Engineer: How does a nanobody grip a mostly helical site where acidic and basic side chains crowd around hydrophobic ones? The target is a cytidyltransferase: MFDWKKPTVQMLGRWQPWHDGHTELFKRALKITGQVCIMYRDVGGVDAGVQGQDDNPFTFEQVKPKIIEGLAKHGYEEEKDFVVIKVPNIIDISYGRGVGYSFTEHDLGEKIHLISATKIRKELRSKGKLK

The starting nanobody is: QVQLQESGGGLVQPGGSLRLSCAASGDTSNIWLVGWYRQAPGHQRELVAVKLNGYEPAYTESVKGRFTISRDNARKMVYLQMNSLKPEDTAVYYCNADAYVRRGGLVESYNYWGQGTQVTVSS

A model of the two together, with the target as the first chain:
Amino acid sequence: MFDWKKPTVQMLGRWQPWHDGHTELFKRALKITGQVCIMYRDVGGVDAGVQGQDDNPFTFEQVKPKIIEGLAKHGYEEEKDFVVIKVPNIIDISYGRGVGYSFTEHDLGEKIHLISATKIRKELRSKGKLK
Amino acid sequence: QVQLQESGGGLVQPGGSLRLSCAASGDTSNIWLVGWYRQAPGHQRELVAVKLNGYEPAYTESVKGRFTISRDNARKMVYLQMNSLKPEDTAVYYCNADAYVRRGGLVESYNYWGQGTQVTVSS
């Protein structure tokens, strides 16, 4: 059973939509504490006035079931191994010295990295921040 | 287990086209990530193209717009269509896949390589 008082790893992202690369990230996060809080960044509609493909086409209500289904295929259960919550457009994590937090980057390999880098560049171009 | 076998390499003139094929056999239903790599003599192997189910393919900059990766699950095939070939595309091309394997109550992902197929681009 998921216990809000136990150590928990957060995964903050847009999950548009959840895919097996995210499942691999989850598995690695789960090994750290035994439970994961998946945080959906609510940035839907940020580009609503722009003609063309929205980088975040799916709402929280569409994303959450995909996360649950994707993780259930691997034997993980909501309210046991993870929770899914909607959060604001978080762009910064501020903290005081000595709070004991850790930040872990997991290497998912070249193939997943190439996919993610392409998506980031596409988003930057749609916002005029890259050619 | 998954086995991968490439074919379709050969000699082609600059500006020409080739279609590489990668036949997958064994437990192919759990392949979730496929890619093509290449290695020229004296160089490190480099990722060329990748396909994740449900998403647009991604490519290294040097081949973007010229190469297309695709997957046919019914035929258990992965393809690399190579157009506008250049001498610098000369390399051995390798098919690569990640597949889930169930071992008892656990699901693990394993990476598999083909043996490679030679592509030579010269006049």

Analyst: It has to cover the greasy patches while giving nearby polar groups partners. Every structure and binding outcome here comes from prediction, not measurement. Numbering is sequential along each chain, with no antibody scheme. Mutations are always in the binder, and the residues they contact are the target's.

Engineer: We begin with Y59V in CDR2, plus V107T and E108D in CDR3. Y59 grazes L114, V107's backbone hydrogen-bonds to K27, and E108 has no steady partner. Is binding tighter or looser?

Analyst: Far tighter, by prediction, so this becomes the parent sequence. T107 keeps the backbone bond, adds hydrogen bonds to K27 and H74, and packs on H74. V59 and D108 make only glancing contacts, while binder R102 and L106 gain a hold on target K73 to Y76. Threonine's hydroxyl plausibly anchors the loop, though no mutation is isolated.

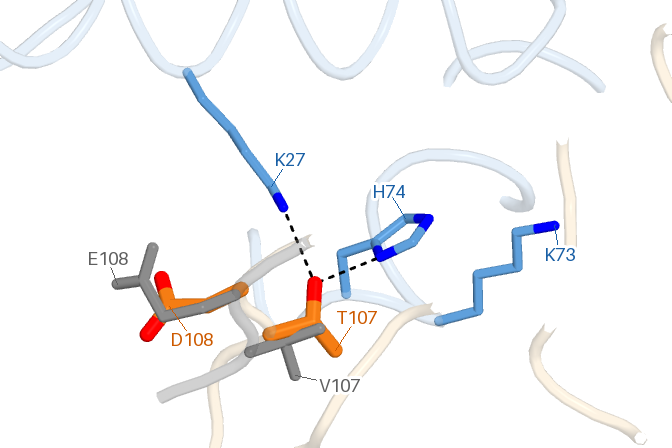
V107T and E108D near target K27, K73 and H74, with old side chains gray, new ones orange and target residues blue. Dashes in these pictures mark polar contacts in a single prediction; some don't hold up in repeat predictions, and the text doesn't count them.

Engineer: Take Y100T, R102K, S109N and N111E, all in CDR3. Y100 packs on D20, E24 and H74 and hydrogen-bonds to E24; R102 bonds to K73's backbone. S109 brushes E24, and N111 brushes target K111. Can this out-bind the parent sequence?

Analyst: No, it is predicted to fall far short. T100 bonds to D20 and touches H74 but loses E24, and K102 has no steady partner. Binder E111 forms a salt bridge with target K111, which apparently cannot make up for losing the aromatic ring and arginine's bond.

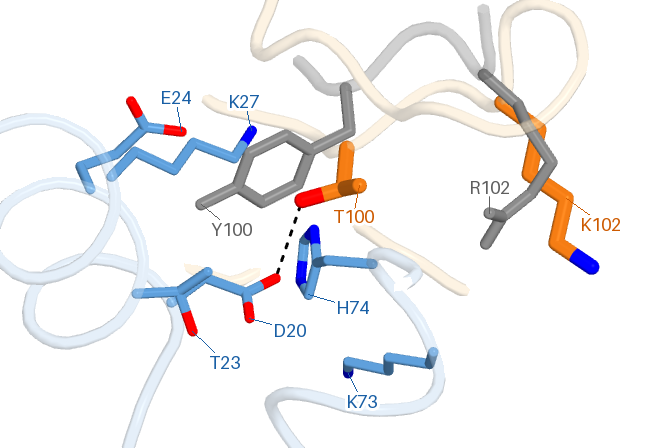
Y100T and R102K near target D20, E24, K73 and H74.

Engineer: Characterise L33I in CDR1, with Y55V and E56D in CDR2, and L106T. L33 lies against K111 and I112. Y55 contacts P17 and H19 and bonds to the P17 and W18 backbone. E56 pairs with K122, and L106 rests on G75 and Y76.

Analyst: Favourable: predicted binding improves, and all are carried into the parent sequence. I33 keeps K111, V55 keeps H19, T106 keeps Y76, and D56 only skims K122. Binder A58 regains I115, but the contacts mostly shrink and do not explain the gain.

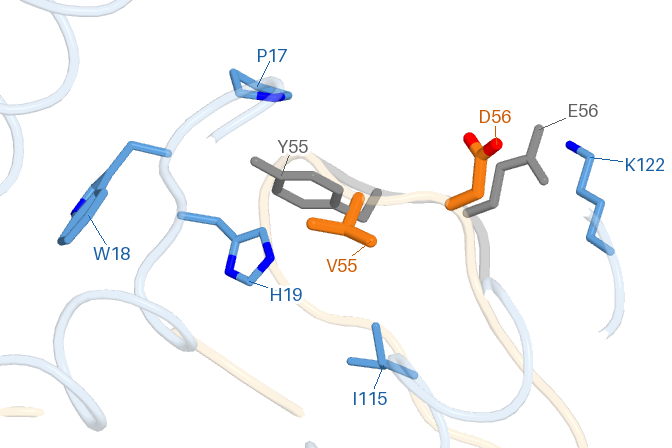
Y55V and E56D near target P17, H19 and K122.

Engineer: What about V34R, Y100T and T107W? V34, in CDR1, grazes K111, while Y100 and T107 both lean on H74 and bond to E24 and K27 respectively.

Analyst: Binding is predicted to be far looser, with no reliable placement on the target. Arginine may repel K111, and tryptophan may crowd T107's niche.

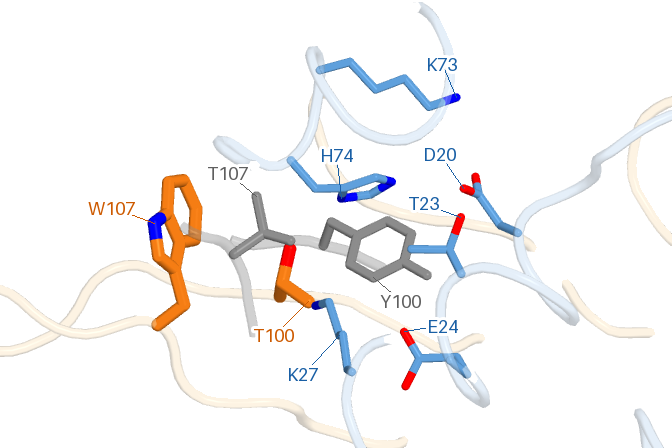
Y100T and T107W, overlaid on the parent's pose, near target E24, K27 and H74.

Engineer: Can G35I, N53D and G105S beat the parent sequence? The old residues, one in each CDR, lightly touch K111, H19, and H74 and G75, respectively.

Analyst: No, modelled binding falls well short. I35 packs on K111, D53 lacks a steady partner, and S105 remains peripheral. Binder V50, A58 and T60 lose packing on K111, I115 and L114, so added bulk may displace that face.

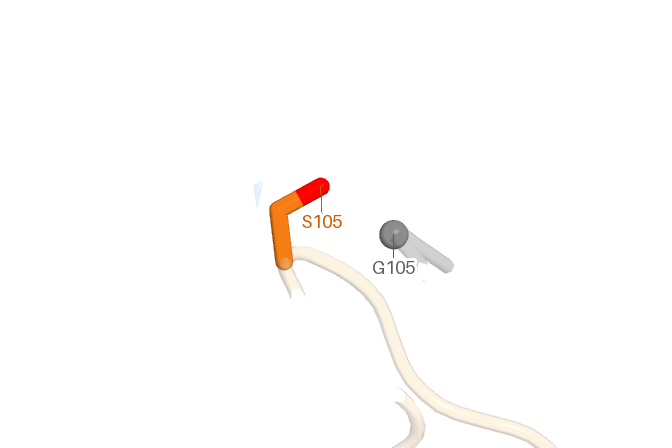
G105S, with no target residue close enough to be drawn.

Engineer: Characterise V59L, D98P and R102L. V59 skims L114 and T118, CDR3's D98 forms a salt bridge with K111, and R102 bonds to K73's backbone.

Analyst: Strongly unfavourable in prediction, and the complex is too uncertain to read. Proline cannot pair with lysine and may distort the loop, while leucine's side chain cannot donate a hydrogen bond.

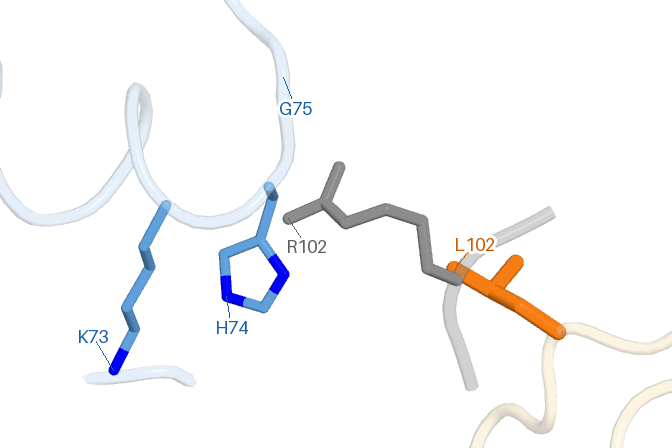
R102L, overlaid on the parent's pose, near target K73, H74 and G75.

Engineer: This round has V59Y, T106L and T107V. V59 borders L114 and T118, T106 rests on Y76, and T107 bonds to K27 and H74. Tighter or looser?

Analyst: Much looser, as modelled. Y59 still only grazes, and L106 has no steady contact. V107 retains the backbone bond and H74 packing but loses the side-chain bonds. Valine is nearly threonine's shape, which suggests the hydroxyl matters.

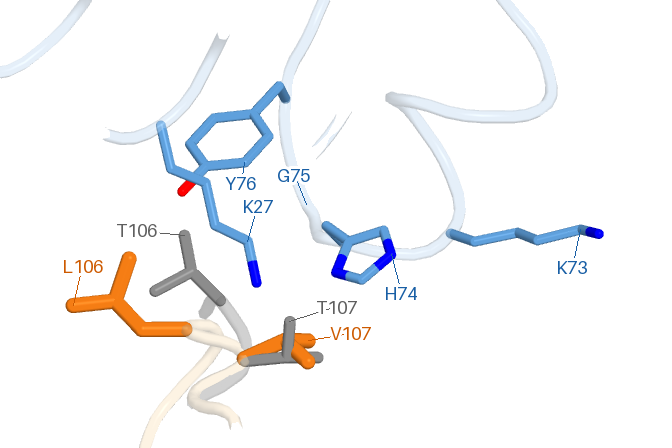
T107V and T106L near target K27, H74 and Y76.

Engineer: Can I33L, V55Y, T106L and T107V outdo the parent sequence? I33 touches K111, V55 touches H19, and the threonines hold Y76, K27 and H74.

Analyst: No, the prediction is far worse. L33 recovers I112 and Y55 recovers P17, but L106 and V107 lose contacts as before. Leucine at 106 packed well when 107 was threonine, so it may depend on that neighbour.

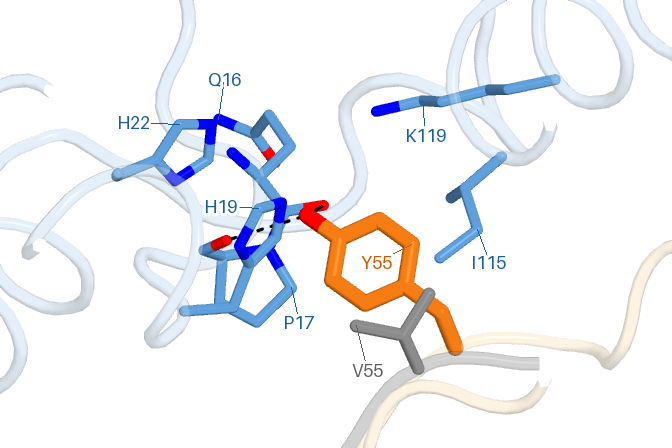
V55Y near target P17, H19 and I115.

Engineer: Characterise G35S, V59I, D98E and R102L. G35 brushes K111, V59 brushes L114 and T118, D98 pairs with K111, and R102 bonds to K73.

Analyst: Unfavourable: computed binding suffers greatly. S35 and I59 touch only lightly, and E98 preserves the salt bridge. L102 has no steady partner, making the missing backbone bond a plausible cause, though binder T60 also leaves L114.

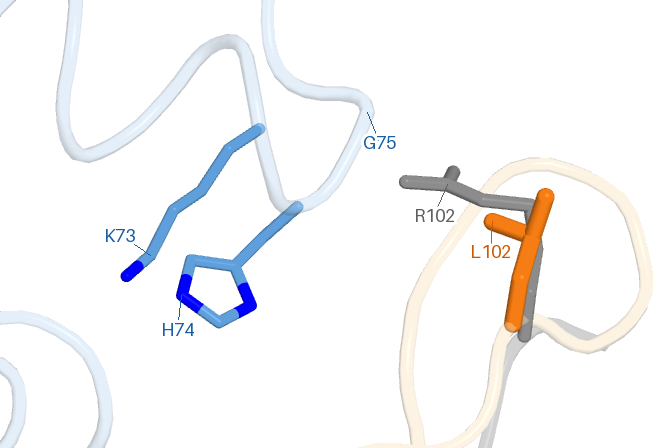
R102L near target K73, H74 and G75.

Engineer: How do L52F, D56Y, D98L and R102K fare? In CDR2, L52 sits against H19 and I115, and D56 skims K122. D98 and R102 hold K111 and K73.

Analyst: They are predicted to bind far more loosely, without a trustworthy pose. The rings may crowd CDR2, and leucine cannot balance K111's charge.

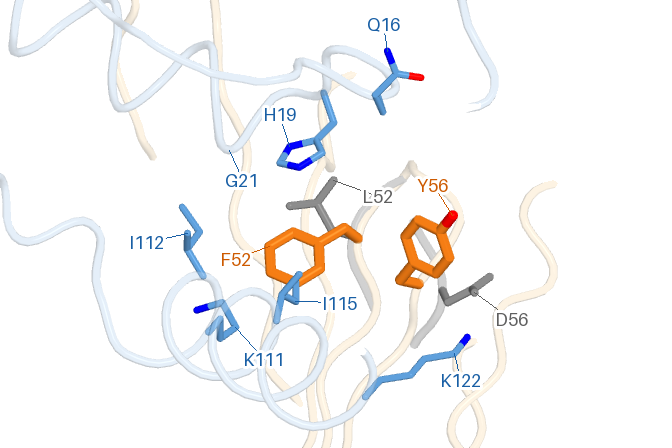
L52F and D56Y, overlaid on the parent's pose, near target H19, I115 and K122.

Engineer: Can V50W, A58M and Y100D out-bind the parent sequence? In CDR2, V50 packs on K111, L114 and I115, and A58 on L114, I115 and T118. Y100 covers D20, E24 and H74.

Analyst: No, they fall far short in the model, which finds no dependable arrangement. Larger residues may not fit against the helix, and aspartate would face the target's acids.

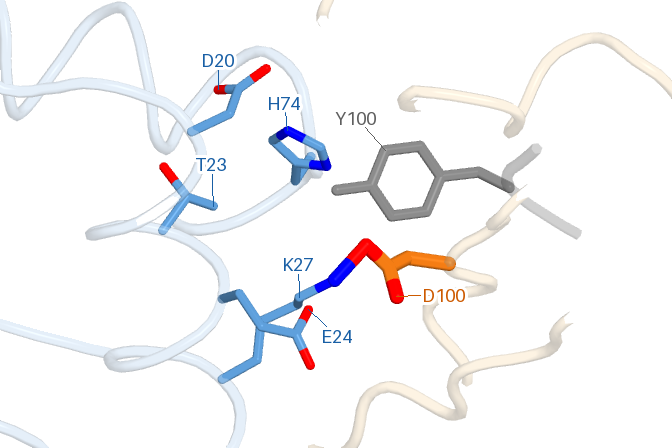
Y100D near target D20, E24 and H74.

Engineer: Characterise A58W, D98F and T107V. A58 nestles against L114, I115 and T118, D98 pairs with K111, and T107 bonds to K27 and H74.

Analyst: Predicted binding suffers badly, and the pose is unresolved. The likely costs are bulk in a snug spot and the loss of both carboxylate and hydroxyl.

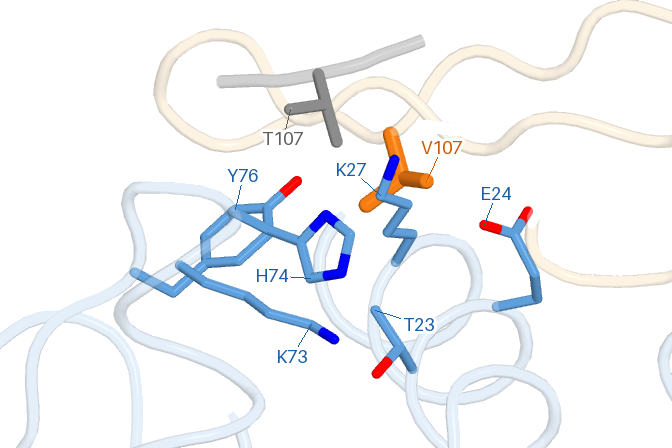
T107V, overlaid on the parent's pose, near target K27 and H74.

Engineer: Do G35W, A58S and Y100R tighten or loosen binding? G35 borders K111, A58 meets L114, I115 and T118, and Y100 lies across D20, E24 and H74.

Analyst: They loosen it greatly in prediction, leaving no credible pose. Arginine complements the acids in charge but may not replace tyrosine's flat packing. Tryptophan in a glycine's space could equally be responsible.

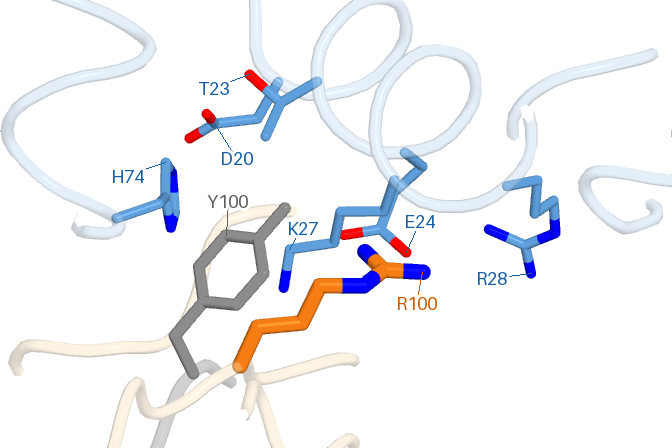
Y100R, overlaid on the parent's pose, near target D20, E24 and H74.

Engineer: Can I33L, T106L, T107V and D108E surpass the parent sequence? I33 contacts K111, the threonines engage Y76, K27 and H74, and D108 brushes K27.

Analyst: No, expected binding is much weaker. L33 adds I112, but L106 and E108 have no steady partners, and V107 lacks the side-chain bonds. The recurring loss implicates the threonines, without separating them.

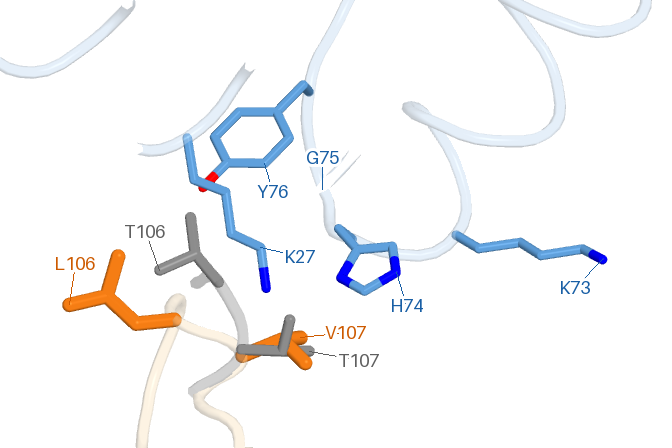
T107V and T106L near target K27, H74 and Y76.

Engineer: Characterise V50L, A58M and Y100K. V50 and A58 share L114 and I115, and Y100 bonds to E24.

Analyst: Very unfavourable as computed, with no settled pose. Even modest enlargement may crowd the helix, though lysine's lack of a ring could also explain it.

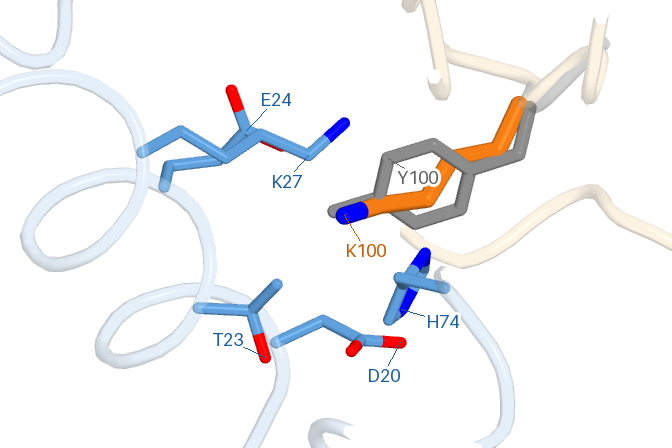
Y100K, overlaid on the parent's pose, near target D20, E24 and H74.

Engineer: And D98L, T107I and N111I? D98 pairs with target K111, which binder N111 grazes, and T107 bonds to K27 and H74.

Analyst: Far looser by prediction, and the placement is uncertain. Hydrocarbon side chains probably leave those polar target groups unsatisfied.

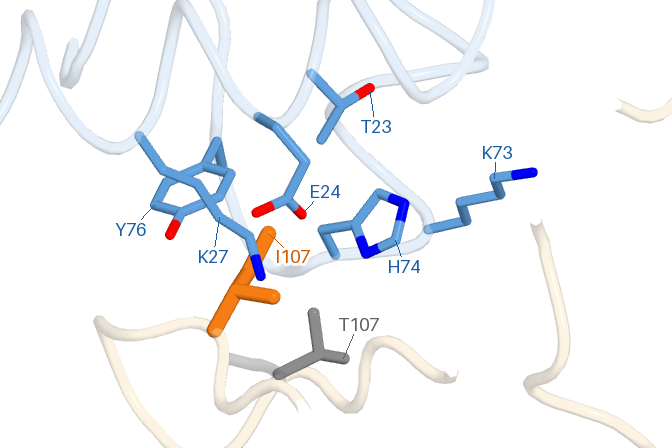
T107I, overlaid on the parent's pose, near target K27 and H74.

Engineer: Which design comes out best?

Analyst: The parent sequence from round three, carrying L33I, Y55V, E56D, Y59V, L106T, V107T and E108D. It is predicted to bind far better than the start, with a confidently modelled interface: QVQLQESGGGLVQPGGSLRLSCAASGDTSNIWIVGWYRQAPGHQRELVAVKLNGVDPAVTESVKGRFTISRDNARKMVYLQMNSLKPEDTAVYYCNADAYVRRGGTTDSYNYWGQGTQVTVSS

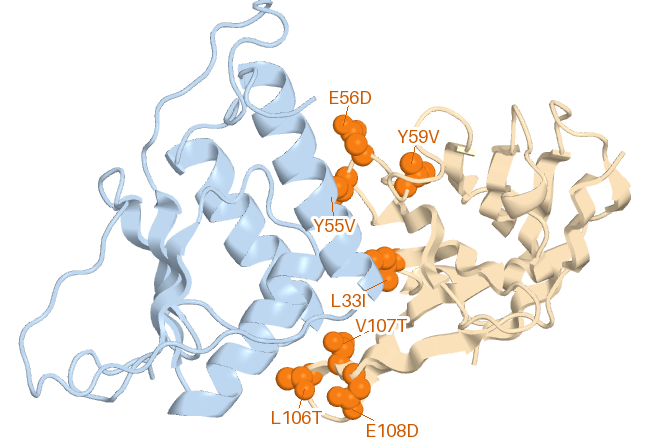
The final complex, target pale blue and binder pale orange, with changed side chains as orange spheres.

Engineer: What does this target want from a binder?

Analyst: The predictions favour polar anchors in CDR3: an acid at 98 for target K111, tyrosine at 100 across D20, E24 and H74, arginine at 102 for K73's backbone, and threonine at 107 for K27 and H74, with T106 beside Y76. They also favour compact hydrophobic residues at binder 50, 52 and 58 against target H19, L114 and I115. Binder W32 and L47 supply further packing, though neither is varied here.

Mutations come in groups, so individual credit remains an inference. Still, the predictions argue against adding bulk at 35, 50 or 58, removing the ring at 100, or trading the polar anchors for hydrocarbon, even when new contacts appear elsewhere.